# Nanobody recognition of an HdeA/HdeB family protein

Target, an HdeA/HdeB family protein from Betaproteobacteria: MRTLLLAVAACFAFHAHAADEPKKPPVTLDFRLEPGKIHEECMKLAKDQAKRFEWTSDTNIDFNVHYHKGQEAFYPFKANNRKAAKARFVADHADEYCWMWIAKKEPATVRGSIK

Starting nanobody, numbered sequentially: QVQLVESGGGSVQAGGSLRLSCAASGNVSDILTYGWFRQAPGKEREGVAALNAVDGSTYYADSVKGRFTVSLDNAKNTVYLQMNSLKPEDTALYYCAAADEELLYLPLKPENYDYWGQGTQVTVSA

Computed backbone of the complex, before any changes:
Amino acid sequence: MRTLLLAVAACFAFHAHAADEPKKPPVTLDFRLEPGKIHEECMKLAKDQAKRFEWTSDTNIDFNVHYHKGQEAFYPFKANNRKAAKARFVADHADEYCWMWIAKKEPATVRGSIK
Amino acid sequence: QVQLVESGGGSVQAGGSLRLSCAASGNVSDILTYGWFRQAPGKEREGVAALNAVDGSTYYADSVKGRFTVSLDNAKNTVYLQMNSLKPEDTALYYCAAADEELLYLPLKPENYDYWGQGTQVTVSA
């Protein structure tokens, strides 16, 4: 059946081990923001899962990593009025985490990656 | 590659002060986070203090907050740990560490650091 073939194909193509889980492809960042606009990249992370990211912007922007519990947002990292970051984020619990870039008074072109 | 060399360890009585130094050499412009760690005999290495070299933010373990201060002299590529009001519980081998990334969230976890010094002993007697 199609579902069994998909499961078997995924399992038989690579016999992933706990220590050798398939790496997720990097998120490539290449976007332009008009003043006051935002861009988000959200992903589910397991407890203790790390993400390395770097980005540059041609103008100063505000940046954060956040997650939600109900209607409340929590911000493990904020970096305001910056043109760059090269950083490592480690999730202290399993959740969906969002990387957010906010253009200020000037438009911004943001480039980089999250791996 | 980066090399880190600690100095300033020694013996003091409880209530005393010491200043540890960590001189960085090699590709020092790549260092974005410095950390201080310690390990007492029979215990796991634990984070003491960290400094973000990009924005100057500092982080401290609860056990040392208010007593220890981390600082950076960019001209000398040297990070310091000023330790005041020392207690016998502060006795440990102290390590300097560095990473080539800003360590956001959990900067006191040793597994997040790429470069390590050899350590300098601090002994605090009652």

All structures and binding effects described here were predicted, and none was measured.

## 1. Positions 32 and 112

The first candidate changed binder leucine 32 to isoleucine and asparagine 112 to arginine. Leu32, in CDR1, had grazed target Lys86, while Asn112, in CDR3, had made a backbone hydrogen bond to target Arg88. Predicted binding moved sharply downward from the starting design, which remained the running best.

No reliable pose emerged. Repulsion between the arginines may have contributed, but the mutations' effects could not be separated.

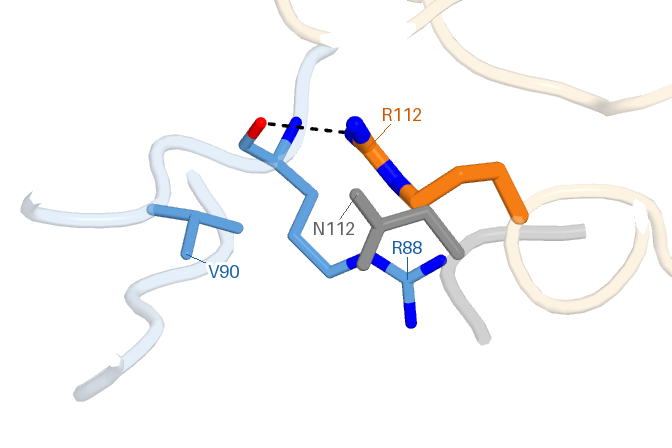
Asparagine 112 (gray) to arginine (orange), with target Arg88 and Val90 (blue). Each close-up shows one of several predicted models, with close polar atoms joined by dashes; the discussion ignores those that don't recur across predictions.

## 2. Position 102

Binder glutamate 102 was mutated to aspartate. This CDR3 residue had formed a salt bridge with target Arg82 and backbone hydrogen bonds with Lys86 and Arg88, while resting on Ala87. The mutation greatly lowered predicted binding and was dropped.

The complex could not be modelled with confidence. Aspartate keeps the charge but is one methylene shorter, so reach or backbone preference probably mattered.

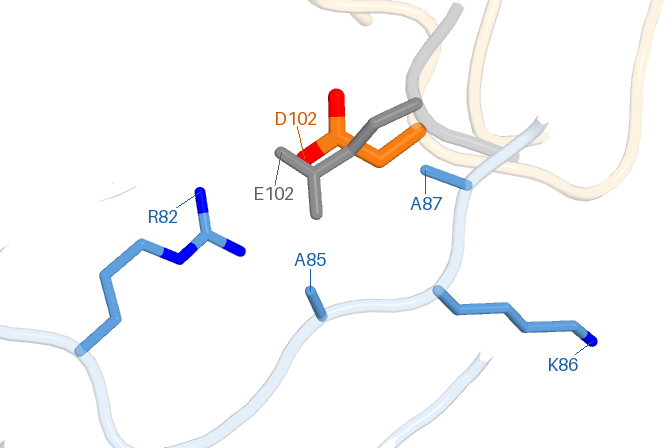
Glutamate 102 to aspartate, with target Arg82, Lys86 and Ala87.

## 3. Positions 32 and 114

Binder leucine 32 to isoleucine, beside target Lys86, was paired with aspartate 114 to tryptophan. Asp114 had formed a salt bridge with target Arg88. The prediction was a severe impairment, and neither mutation was kept.

No dependable pose was found. Either the lost negative charge or the mutation shared with candidate 1 could have been responsible.

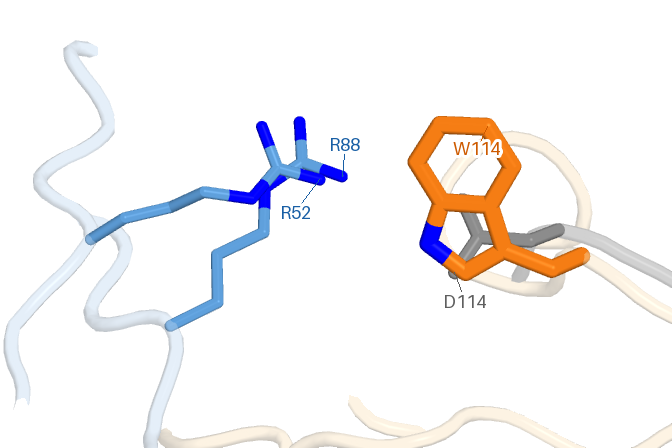
Aspartate 114 to tryptophan, with target Arg52 and Arg88.

## 4. Positions 54, 104 and 105

This candidate changed binder valine 54 to leucine, leucine 104 to isoleucine and tyrosine 105 to glutamate. Val54, in CDR2, had brushed target Arg82. Leu104 had lain against target Phe53, Phe77 and Ala87, pairing backbones with Arg88, and Tyr105 had contacted target Pro76, Phe89 and Asp92. In the model, the candidate bound about equally well, so the running best stood.

Leu54 still brushed target Arg82, and Ile104 added packing on target Arg88 and Phe89 and a backbone hydrogen bond to Val90. However, Glu105 lay near the like-charged target Asp92, and binder Glu101 lost some packing. Gains and losses may have cancelled.

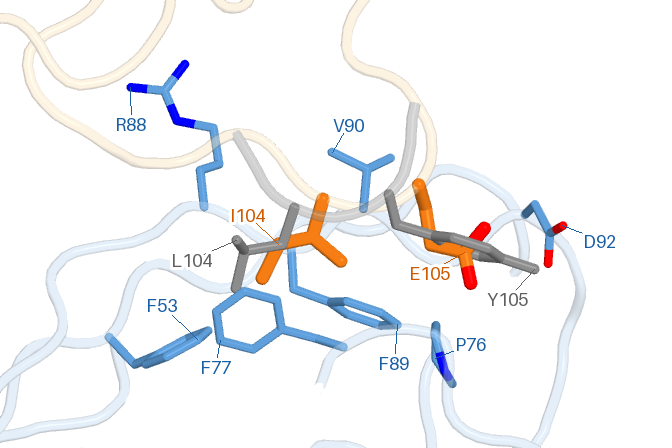
Leucine 104 to isoleucine and tyrosine 105 to glutamate, with target Phe53, Phe77, Phe89 and Asp92.

## 5. Position 106

Binder leucine 106, which had rested on target Val90 and Asp92, was mutated to proline. The change seemed favorable to modelled binding, and this candidate became the running best.

Pro106 only skimmed target Val90, but binder Tyr105 gained a backbone hydrogen bond to that valine. Binder Lys109 formed a salt bridge with target Asp48, and binder Asn112 settled against target Arg88. Proline restricts the backbone and may have held CDR3 in a suitable shape.

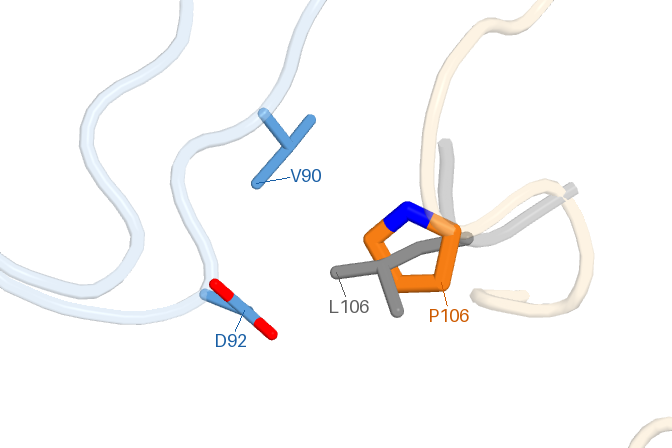
Leucine 106 to proline, with target Val90 and Asp92.

## 6. Positions 101, 106 and 112

The binder mutations were glutamate 101 to asparagine, proline 106 to tyrosine and asparagine 112 to leucine. Glu101 had formed salt bridges with target Arg52 and Arg88, Pro106 had skimmed target Val90, and Asn112 had hydrogen-bonded to target Arg88. Computed binding fell far below the running best.

The pose was uncertain. Losing the charge, the proline's rigidity or the polar side chain at 112 could each have contributed.

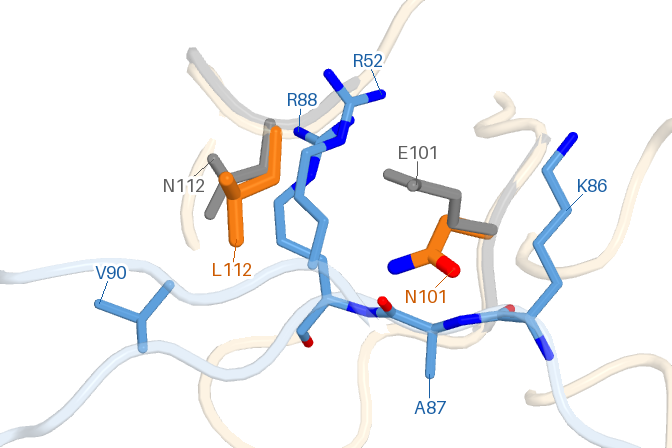
Glutamate 101 to asparagine and asparagine 112 to leucine, overlaid on the earlier pose, with target Arg52 and Arg88.

## 7. Positions 32, 55 and 104

This candidate changed binder leucine 32 to valine, aspartate 55 to alanine and leucine 104 to phenylalanine. The first two had lightly touched target Lys86 and Arg82, respectively, while Leu104 had nestled among target Phe53, Phe77 and Phe89. Together the mutations lowered predicted binding steeply and were discarded.

No trustworthy complex resulted. Phenylalanine may have crowded the aromatic patch, although its effect was not isolated.

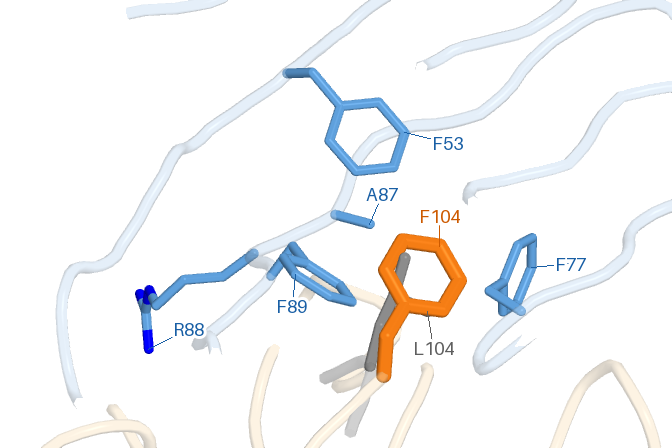
Leucine 104 to phenylalanine, with target Phe53, Phe77 and Phe89.

## 8. Positions 32, 103 and 105

Binder leucine 32 to asparagine was combined with leucine 103 to phenylalanine and tyrosine 105 to arginine. Leu32 had bordered target Lys86, Leu103 had leaned on target Arg88, and Tyr105 had engaged target Pro76, Phe89, Val90 and Asp92. A large impairment was predicted, leaving the running best in place.

Without a credible pose, contacts could not explain the loss.

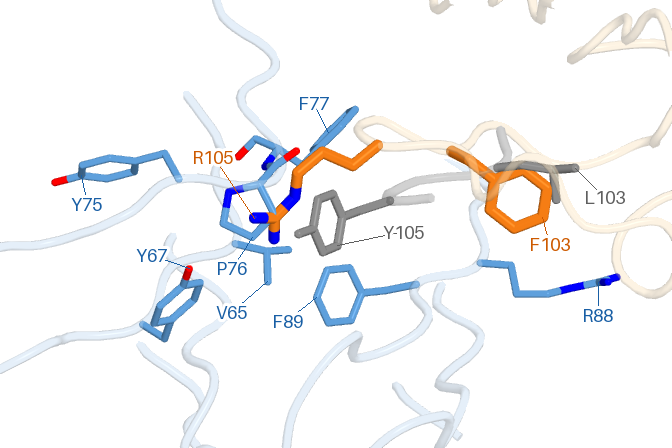
Tyrosine 105 to arginine and leucine 103 to phenylalanine, overlaid on the earlier pose, with target Pro76, Arg88 and Phe89.

## 9. Position 55

Binder aspartate 55, a CDR2 residue in slight contact with target Arg82, was mutated to tyrosine. In the model, this left the nanobody far worse at binding, and aspartate was retained.

The binder could not be placed reliably. A small acid may suit the nearby arginine, consistent with candidate 7, though the sparse contact hardly explained so large an effect.

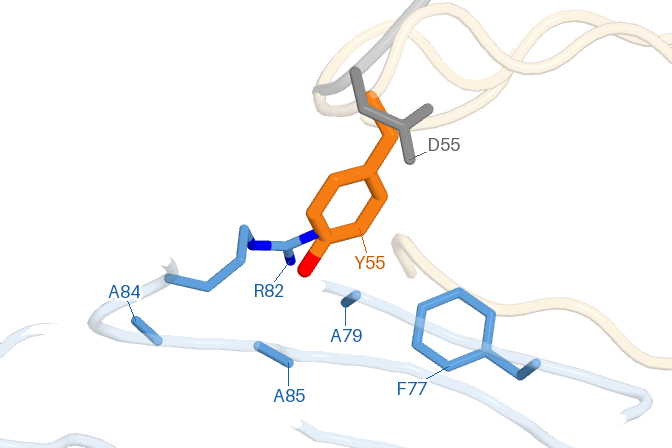
Aspartate 55 to tyrosine, overlaid on the earlier pose, with target Phe77 and Arg82.

## 10. Positions 101 and 106

Binder glutamate 101 to glycine accompanied proline 106 to aspartate. The glutamate had bridged target Arg52 and Arg88, and the proline had bordered target Val90. The pair seemed strongly unfavorable to predicted binding and was set aside.

No convincing pose emerged. As in candidate 6, removing both the acid and the backbone restraint probably cost attraction and loop order.

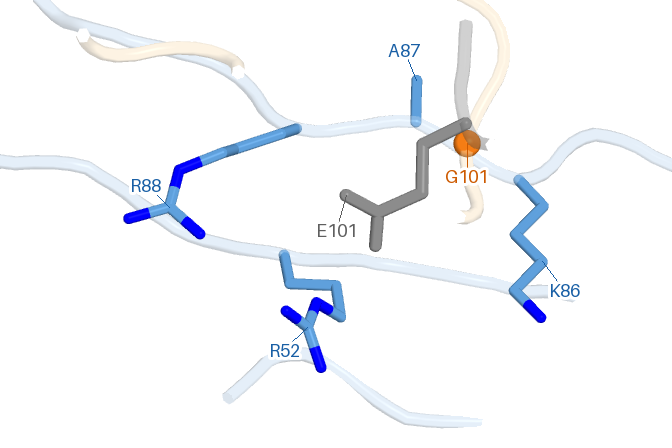
Glutamate 101 to glycine, with target Arg52 and Arg88.

## 11. Positions 101 and 103

This candidate changed binder glutamate 101 to tyrosine and leucine 103 to aspartate. Both had lain against target Arg88, with Glu101 also pairing with target Arg52. Modelled binding dropped far below the running best.

The arrangement remained unresolved. An acid at 103 apparently could not replace the one at 101, or losing the leucine carried its own cost.

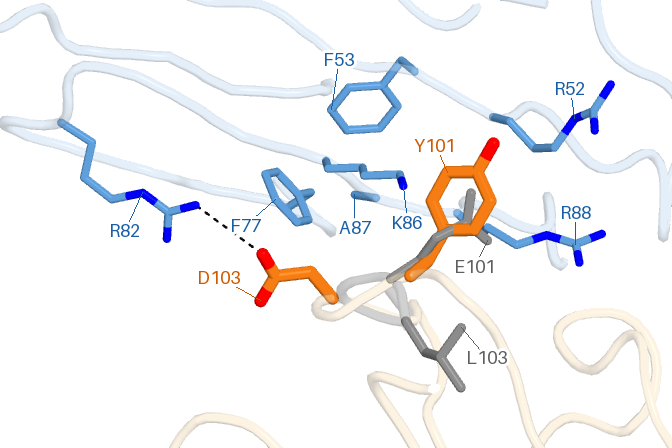
Glutamate 101 to tyrosine and leucine 103 to aspartate, with target Arg52 and Arg88.

## 12. Positions 99, 105 and 107

The binder mutations were alanine 99 to valine, tyrosine 105 to glycine and proline 107 to arginine. Only Tyr105 had made steady contacts, with target Pro76, Phe89, Val90 and Asp92. Introducing all three raised predicted binding and gave a new running best.

Val99, Gly105 and Arg107 lightly touched target Arg88, Val90 and Pro76, respectively. Target Lys86 gained packing from binder Leu32 and a salt bridge from binder Asp100, while binder Lys109 lost its bridge and Asn112 its packing. The tyrosine ring was dispensable here, perhaps because the loop settled differently, but no single mutation could be credited.

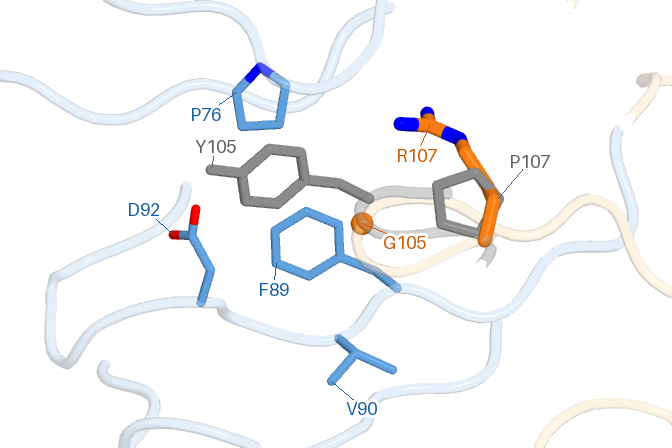
Tyrosine 105 to glycine and proline 107 to arginine, with target Pro76, Phe89, Val90 and Asp92.

## 13. Positions 99 and 104

Binder valine 99 to methionine was paired with leucine 104 to isoleucine. Val99 had just reached target Arg88, and Leu104 had covered target Phe53, Phe77, Ala87, Arg88 and Phe89. The prediction was an improvement, and both mutations were carried forward.

Met99 lay against target Arg88. Ile104 kept the target phenylalanines and the backbone bonds to Arg88 and Val90, trading packing on Ala87 and Arg88 for Pro76. Binder Leu32 eased away from target Lys86. Methionine's reach or isoleucine's preference for extended backbones may have helped, though neither was tested alone.

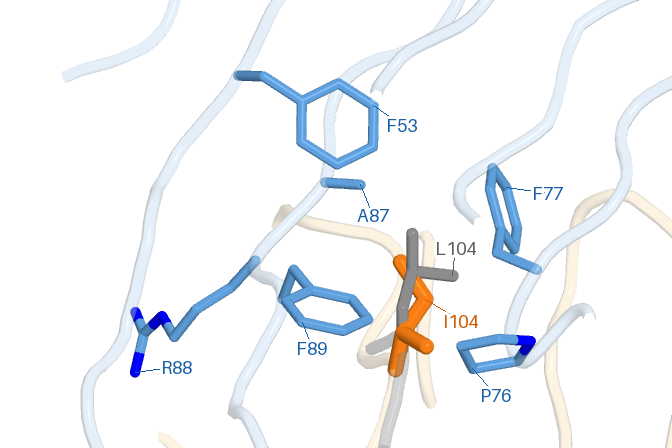
Leucine 104 to isoleucine, with target Phe53, Pro76, Phe77 and Phe89.

## 14. Position 32

Binder leucine 32, in glancing contact with target Lys86, was mutated to isoleucine on its own. The modelled nanobody appeared far worse at binding, so leucine stayed.

Ile32 kept that faint contact and binder Glu102 gained packing on target Phe77, so contacts did not explain the result. Leucine may support the loops' shape, and its replacement might have sufficed to impair candidates 1 and 3.

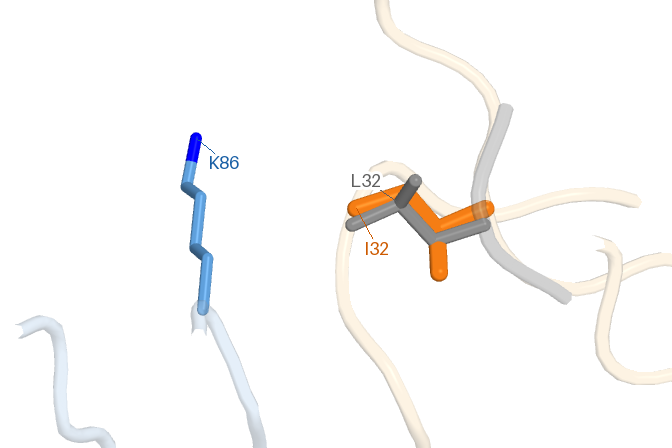
Leucine 32 to isoleucine, with target Lys86.

## 15. Positions 100 and 105

This candidate changed binder aspartate 100 to leucine and glycine 105 to serine. Asp100 had formed a salt bridge with target Lys86, and Gly105 had grazed target Val90. The combination seemed highly unfavorable to computed binding and was not adopted.

The pose shifted, with Leu100 scarcely reaching target Lys86 and Ser105 pairing backbones with target Val90. The lost salt bridge plausibly outweighed that gain, although serine may also have contributed.

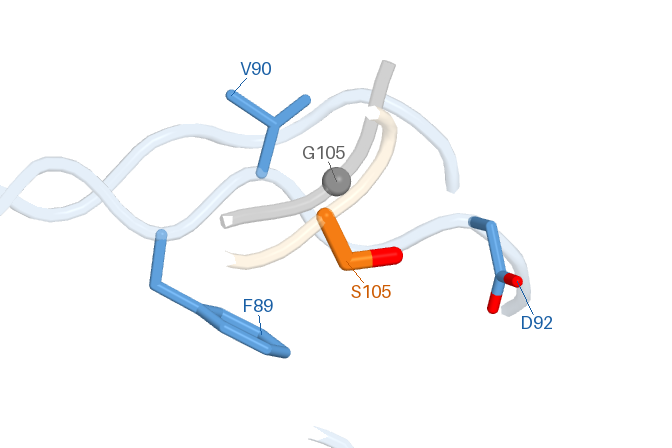
Glycine 105 to serine, with target Phe89, Val90 and Asp92.

## What the predictions favored

Candidate 13 was the overall best, with a confidently modelled interface and far better predicted binding than the start. It carried Met99, Ile104, Gly105, Pro106 and Arg107.

Final sequence: QVQLVESGGGSVQAGGSLRLSCAASGNVSDILTYGWFRQAPGKEREGVAALNAVDGSTYYADSVKGRFTVSLDNAKNTVYLQMNSLKPEDTALYYCAAMDEELIGPRLKPENYDYWGQGTQVTVSA

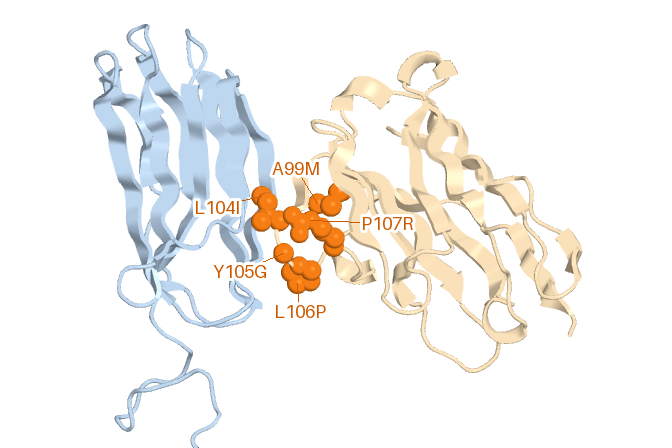
The final complex, with the target pale blue, the binder pale orange and side chains differing from the start as orange spheres.

The predictions favored a CDR3 that paired its backbone, at 102 and 104, with the target strand spanning Lys86 to Val90. Acids met the target's basic residues: binder Asp100 with Lys86, Glu101 with Arg52 and Arg88, and Glu102 with Arg82. Hydrophobic binder Met99 and Leu103 lay against target Arg88, an aliphatic residue at 104 fitted the target's phenylalanine patch, and proline was preferred to leucine at 106. Position 105 needed no large side chain.

The clearest changes to avoid in the binder were aspartate at 102, isoleucine at 32 and tyrosine at 55, each predicted to be very harmful alone. Combined mutations also argued, less directly, against removing the acids at 100 and 101 or placing aromatic rings at 103 and 104.